# Reading a nanobody interface with an Mss4-like protein

The target is an Mss4-like protein from Lipomycetaceae.

Target sequence: MAPKQQYAELATPPKEGERNVHKICCPYNNCSSIILSPGMGVLRKRIQIPRSFTDREKHEKEQATSEANNVEKELFWVLGDPFDFDNLGFSKSSSAGVKYLACADCDRGPLGYHDSNFVAEDGGKEFLLSANLVLYQ

Starting nanobody, numbered sequentially along its chain: ELQLVESGGGLVQAGGSLTVSCAASGFTSEAVMEHWSRQAPGKERELVATIYATGFTKYADTVKGRFTISRDNAKNTLYLQMNSLKPEDTAMYYCARDVWDGTLYEYWGQGTQVTVSG

Structure prediction before any mutation:
Amino acid sequence: MAPKQQYAELATPPKEGERNVHKICCPYNNCSSIILSPGMGVLRKRIQIPRSFTDREKHEKEQATSEANNVEKELFWVLGDPFDFDNLGFSKSSSAGVKYLACADCDRGPLGYHDSNFVAEDGGKEFLLSANLVLYQ
Amino acid sequence: ELQLVESGGGLVQAGGSLTVSCAASGFTSEAVMEHWSRQAPGKERELVATIYATGFTKYADTVKGRFTISRDNAKNTLYLQMNSLKPEDTAMYYCARDVWDGTLYEYWGQGTQVTVSG
């Protein structure tokens, strides 16, 4: 088996609109879980993973953190059905309706996020697996 | 007690270099993401550089090519090497560590002042 790679190490990194040609794997140490099989996701740019889930949350800190990151987009593998992932779990939902994606085998995350308030153009949901938080094989 | 302690700040002339460090102690879970942010007087805090558990790094456009984030796992210390410093880099620099425990928690240090003169 080829060694697991980061997105930036791929010889031909996928571009927006393309499907994953690689298996996508859990990045966390001593975990061999396959998160997504080849062909299942589509690469899109979306807003960065939110970082406002701390016990010290205040409107000012949430606003400042949001301002620091609020316009930046990153690459995500987008799926409409969470059951199309091979081994996916979720954190609790935030008050803003956001859940982090996690590995169902090792219970570690984040791997990405789901915003329950987002509705795609076709009326569907989006589950976002971060291209830069996962490994490829 | 969970602590992030920044150090290495100081006064440096424009064009100079400086490294700031962030020592982490008391954490039992691995960091999934770590970053440096900065805040100048009267300005909002801005993200400067991020390092992910995978080793991937990301930088604000204003510091690309000049700043380097790195980590020494043996010392549990995060670094920011700042080269070609400009007066507009003057700010309080904060480290943060994102830790997973059923959800994502973010911890912040107290900051270290970097002042660029000239």

Every structure and outcome here is computed, and none comes from a binding measurement.

## F56S, K58S and T103I

What follows from two serines in CDR2 and an isoleucine in CDR3? The variant is predicted to bind far better and becomes the working design. Ser56 still meets the target's Asn132, Ser58 gives up a salt bridge to its Glu74, and Ile103 rests against its Tyr100, which threonine only grazed. Better nonpolar contact may help, but this round cannot divide the credit.

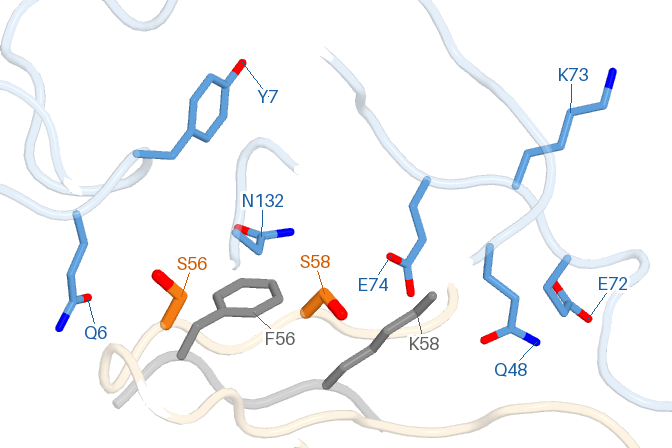
F56S and K58S near target Glu74 and Asn132, with old side chains gray, new ones orange and target residues blue. Throughout, dashed lines are the polar contacts of just the one model drawn; some don't hold up in repeat predictions, and the text doesn't count them.

## Y52E, L104I and Y105N

Can two tyrosines turn into smaller polar residues while a leucine becomes its isomer? Binding is predicted to be far weaker, and the model finds no reliable placement. Tyr52 had hydrogen-bonded to target Glu74, Leu104 had nestled among target Ile49, Arg51, Tyr100 and Pro110, and Tyr105 had touched target Thr54. Glutamate facing Glu74 could repel it. The working design stands.

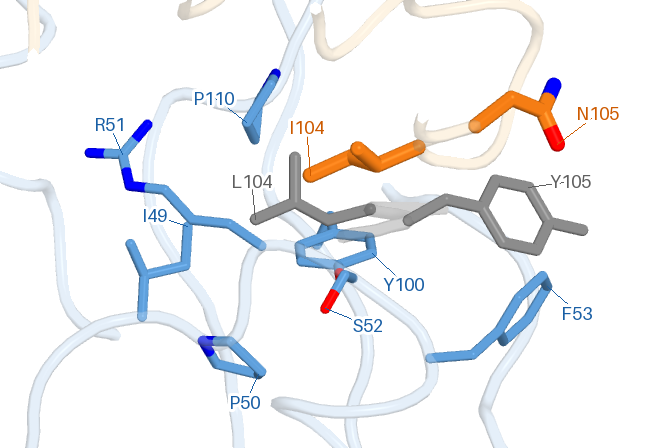
L104I and Y105N with target Ile49, Arg51, Tyr100 and Pro110.

## W100N and E106F

What if CDR3 loses one aromatic residue and gains another? The pair is expected to reduce affinity sharply, with no dependable complex to inspect. The binder's Trp100 had covered target Tyr100, Gly109 and Pro110, while Glu106 paired with target Arg51. Asparagine lacks the broad ring and phenylalanine lacks the charge, so either could be responsible. Neither is kept.

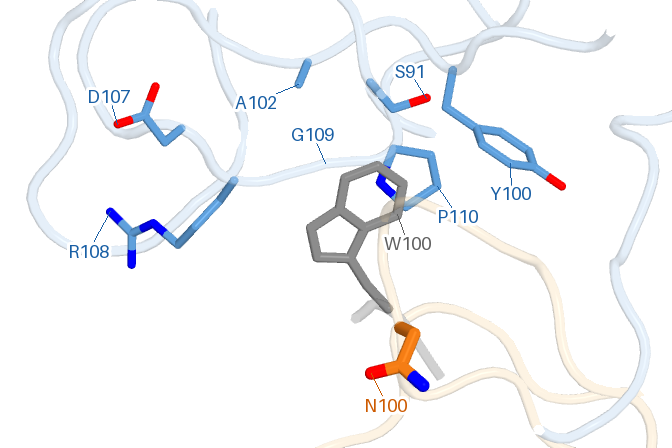
W100N laid onto the earlier pose, near target Tyr100, Gly109 and Pro110.

## V32Y, M33W and S58L

How do three larger side chains fare? They are computed to be strongly unfavorable and are dropped. Tyr32 loses valine's contact with target Pro110. Trp33 reaches that proline while keeping methionine's target partners, Ile49 and Leu133, and Leu58 meets target Glu74. The new contacts may not repay the cost of crowding CDR1 or setting a nonpolar group against an acid.

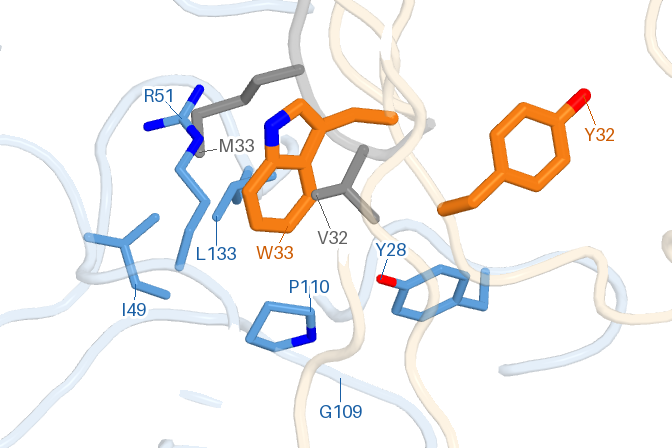
M33W and V32Y near target Tyr28, Ile49, Pro110 and Leu133.

## G55L and Y107L

Does it matter if a glycine and a tyrosine both become leucine? This variant is predicted to bind worse, so it is set aside. Before and after, binder position 55 only brushes target Gln6, and position 107 has no lasting partner. The contacts do not explain the loss.

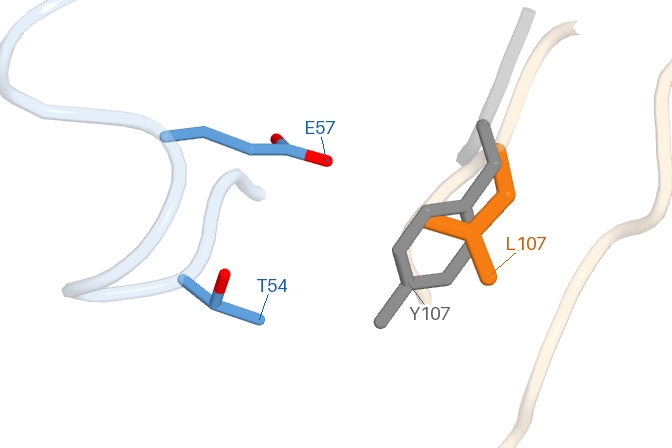
Y107L with target Thr54 and Glu57.

## Y52H and Y107T

Can histidine and threonine stand in for two tyrosines? Together they are predicted to diminish binding greatly, leaving the binder's placement uncertain. Binder Tyr107 had no stable contact, so suspicion falls on Tyr52, which lay against target Asn132 and Leu133. The shorter histidine may fail to reach its hydrogen-bond partner, target Glu74. Both tyrosines stay.

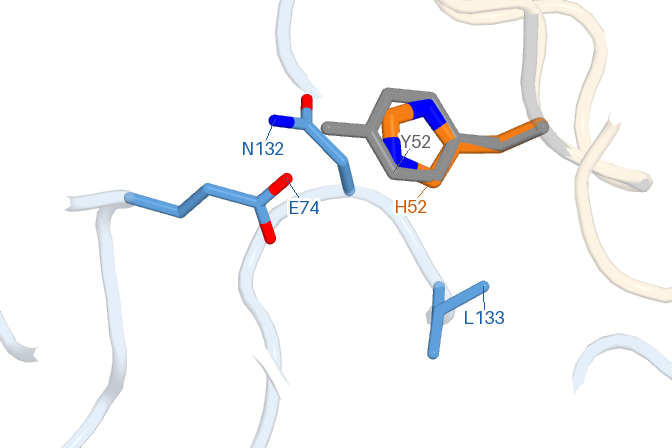
Y52H with target Glu74, Asn132 and Leu133.

## S56Y, D98L and E106D

What comes of adding a ring, removing one acid and shortening another? The round is computed to be unfavorable and is not carried forward. Tyr56 gains a hydrogen bond to target Asn132, but the binder shifts and both salt bridges to target Arg51 disappear. Leu98 still touches that arginine, while Asp106 meets target Ser52. Leaving the charge unpaired is a plausible cost.

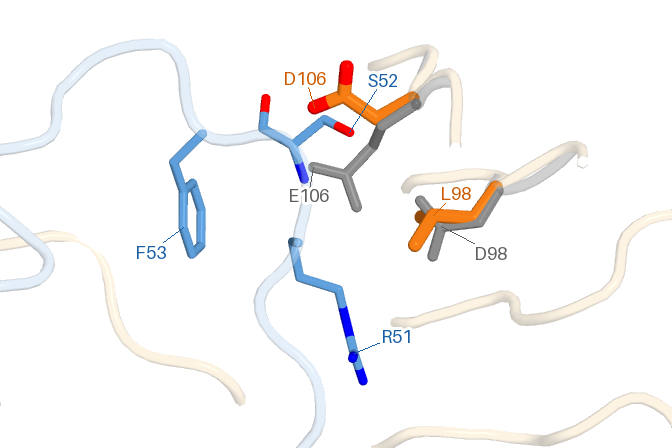
E106D and D98L near target Arg51, Ser52 and Phe53, with the old binder laid onto the new pose.

## Y52K and G55L

How does CDR2 take a lysine and a leucine? The variant is predicted to bind far more weakly, with no trustworthy docking arrangement, and is discarded. Lysine could in principle pair with target Glu74, but it cannot reproduce tyrosine's flat face against target Asn132 and Leu133. Charge alone seems insufficient, although G55L may share the blame.

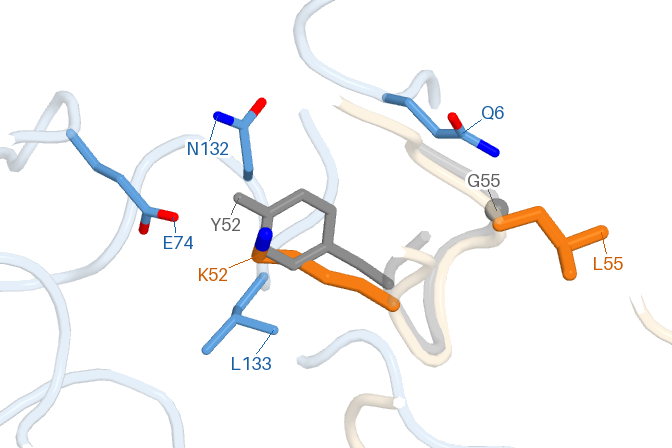
Y52K and G55L with target Gln6, Glu74, Asn132 and Leu133.

## S56Y, V99T and I103V

What about Tyr56 alongside two modest CDR3 substitutions? These are expected to reduce affinity, leaving the working design unchanged. Tyr56 keeps target Asn132 and adds target Ala8 and a backbone hydrogen bond to target Gln6. Binder position 99 remains without a steady partner, and Val103 still meets target Tyr100. These contacts offer no clear cause.

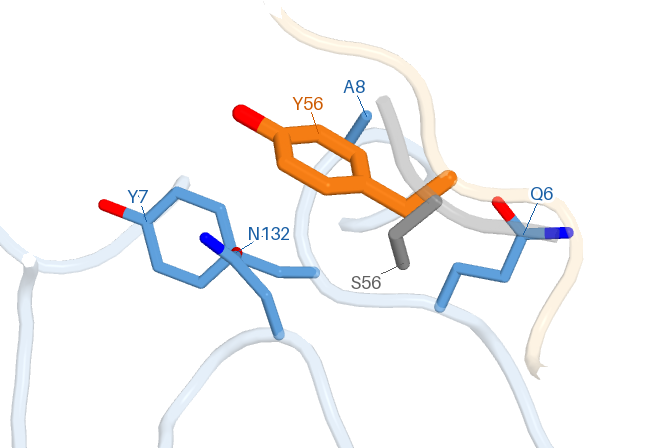
S56Y near target Gln6, Tyr7, Ala8 and Asn132.

## V32Y and Y107T

What happens when CDR1 gains a tyrosine and CDR3 loses one? Much worse binding is predicted, and neither substitution is kept. Binder position 32 trades target Pro110 for target Tyr28, while position 107 still lacks a regular contact. Both Tyr32 variants lose valine's touch on the proline, suggesting that this spot suits something compact.

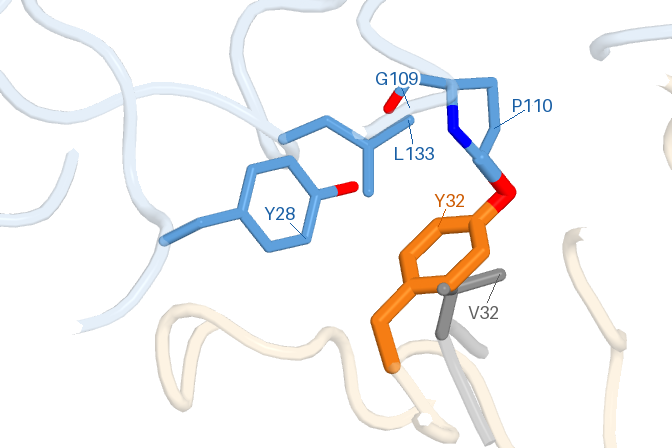
V32Y near target Tyr28, Gly109 and Pro110.

## E34M and S56Y

How does Tyr56 do when paired with a methionine in CDR1? The combination is computed to be highly unfavorable and is left behind. Tyr56 lies against target Ala8 and Asn132, and binder Thr54 loses target Val134. Neither Glu34 nor Met34 steadily contacts the target, so any effect there may be indirect, perhaps through loop shape.

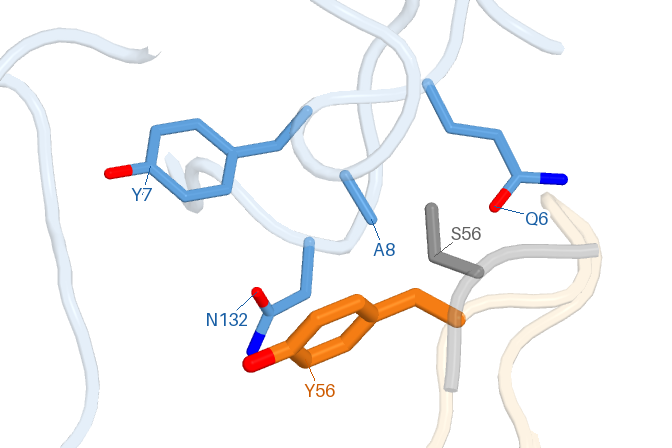
S56Y beside target Ala8 and Asn132.

## T54N, Y105L and E106D

Where do an amide, a leucine and a shorter acid lead? The variant is predicted to bind more weakly, so the working design holds. Asn54 hydrogen-bonds along the target backbone from Asn132 to Val134 but loses threonine's contact with target Pro27. Leu105 still meets target Thr54, and Asp106 gains backbone hydrogen bonds while losing the salt bridge to target Arg51. Extra hydrogen bonds may bring little when they merely replace bonds to water.

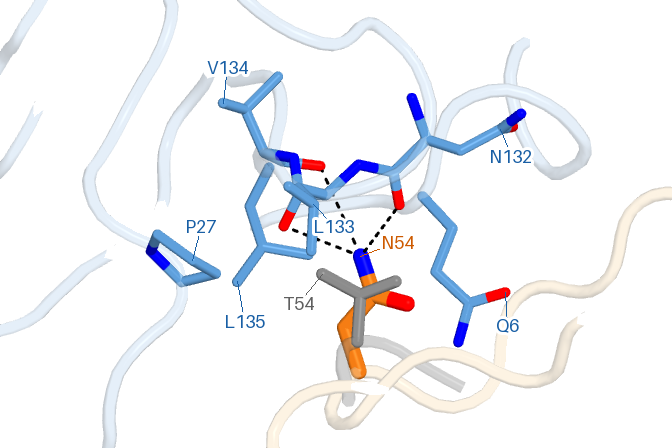
T54N with target Pro27 and Asn132 through Leu135.

## S58K and D98G

What if lysine returns to position 58 while Asp98 becomes glycine? The pair is predicted to boost binding and joins the working design. Where serine only skimmed target Asn132, Lys58 forms a salt bridge with target Glu72, hydrogen-bonds to the backbone of target Lys73 and lies along target Glu74. Gly98 gives up a salt bridge to target Arg51, perhaps affordably because binder Glu106 remains. A positive charge suits the acidic patch, which hints that the first round gained despite losing it.

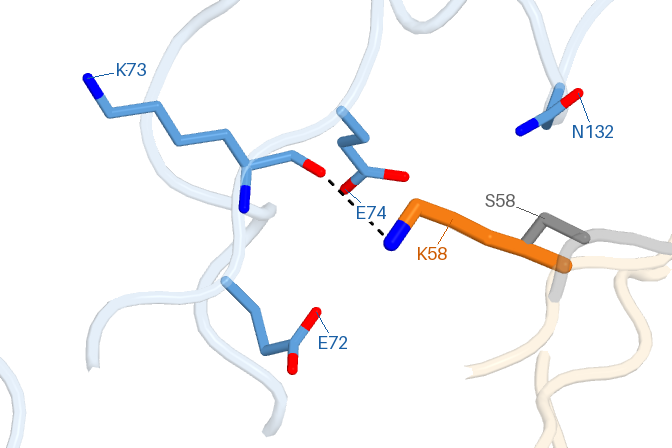
S58K near target Glu72, Lys73 and Glu74.

## V32P and A53V

What do a proline in CDR1 and a valine in CDR2 bring? They are expected to enhance affinity, and both are carried forward. Pro32 keeps target Pro110 but releases target Tyr28. Val53 settles against target Pro27 and Tyr28, where alanine scarcely reached, and binder Glu30 now engages target Tyr28 and Asn29. Valine may fill a gap while proline steadies the loop.

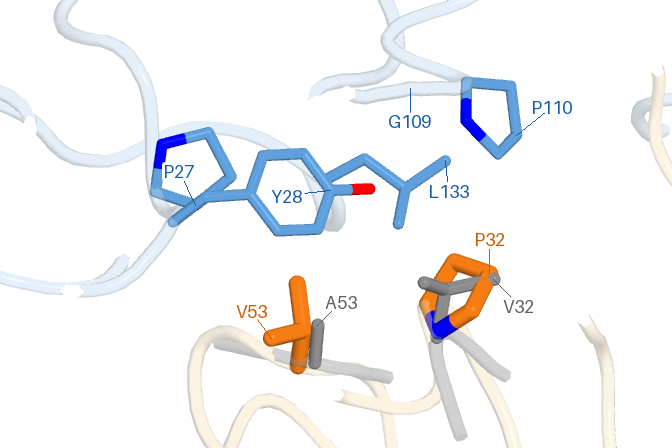
V32P and A53V near target Pro27, Tyr28 and Pro110.

## P32V and M33I

Does restoring Val32 beside a new isoleucine change anything? Predicted binding stays about the same, and the working design is retained. Val32 regains target Tyr28, and Ile33 adds target Arg51 while keeping Leu133, but binder Glu30 loses its hold on target Tyr28 and Asn29. Gains and losses may cancel, and proline appears not to be essential.

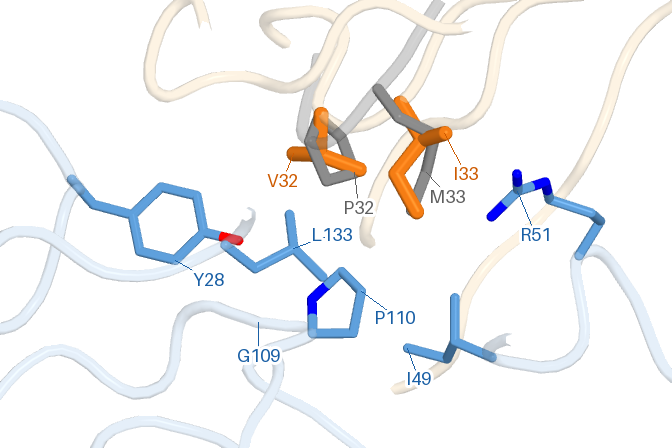
P32V and M33I near target Tyr28, Arg51, Pro110 and Leu133.

## T54L and K58N

Can CDR2 trade a hydroxyl for nonpolar bulk, and a charge for an amide? The variant is predicted to bind far worse and is not adopted. Leu54 keeps threonine's nonpolar neighbors but cannot make its hydrogen bond to the backbone of target Asn132. Asn58 hydrogen-bonds to target Gln48 but loses the salt bridge with target Glu72, which now lies close to the binder's Asp61. Lost polar pairing and repulsion between the acids could both contribute.

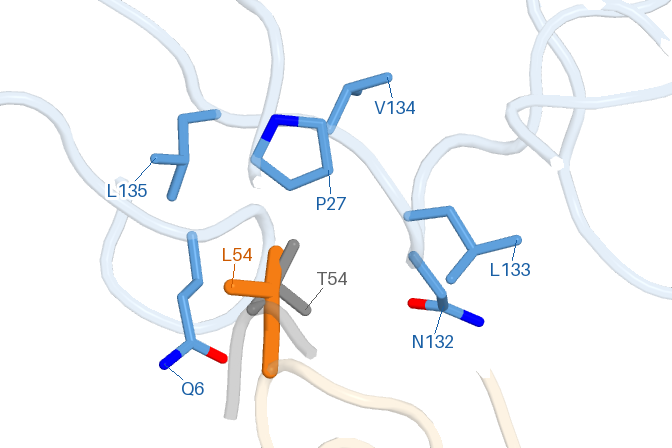
T54L with target Gln6, Pro27 and Asn132 through Leu135.

## What this target wants from a binder

The best design overall carries V32P, A53V, F56S, D98G and T103I, with Lys58 restored, and is predicted to bind far more tightly than the start.

Final sequence: ELQLVESGGGLVQAGGSLTVSCAASGFTSEAPMEHWSRQAPGKERELVATIYVTGSTKYADTVKGRFTISRDNAKNTLYLQMNSLKPEDTAMYYCARGVWDGILYEYWGQGTQVTVSG

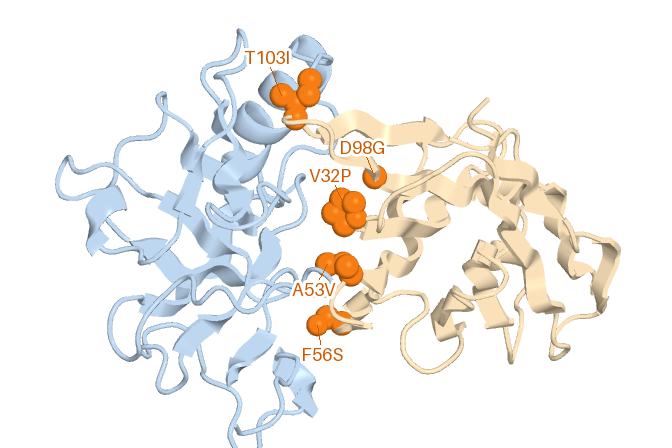
The final complex, with the target pale blue, the binder pale orange and side chains that differ from the start as orange spheres.

In CDR3, the predictions favor a broad Trp100 over target Tyr100, Gly109 and Pro110, nonpolar Ile103 and Leu104 nearby, and a Glu106 long enough to pair with target Arg51. In CDR2, they favor Tyr52 spanning target Glu74 and Leu133, Val53 against target Pro27 and Tyr28, Thr54 bonded to the target backbone, a small Ser56, and Lys58 at the acidic patch. CDR1 does best with compact proline or valine at position 32 and an aliphatic methionine or isoleucine at 33.

The predictions disfavor variants that replace the binder's Tyr52, Thr54 or Trp100, shorten its Glu106, or put an aromatic ring at position 32 or 56. Because every round combines substitutions, these preferences remain inferences. Across them, a fitting shape and a matched charge appear to matter more than simply adding contacts.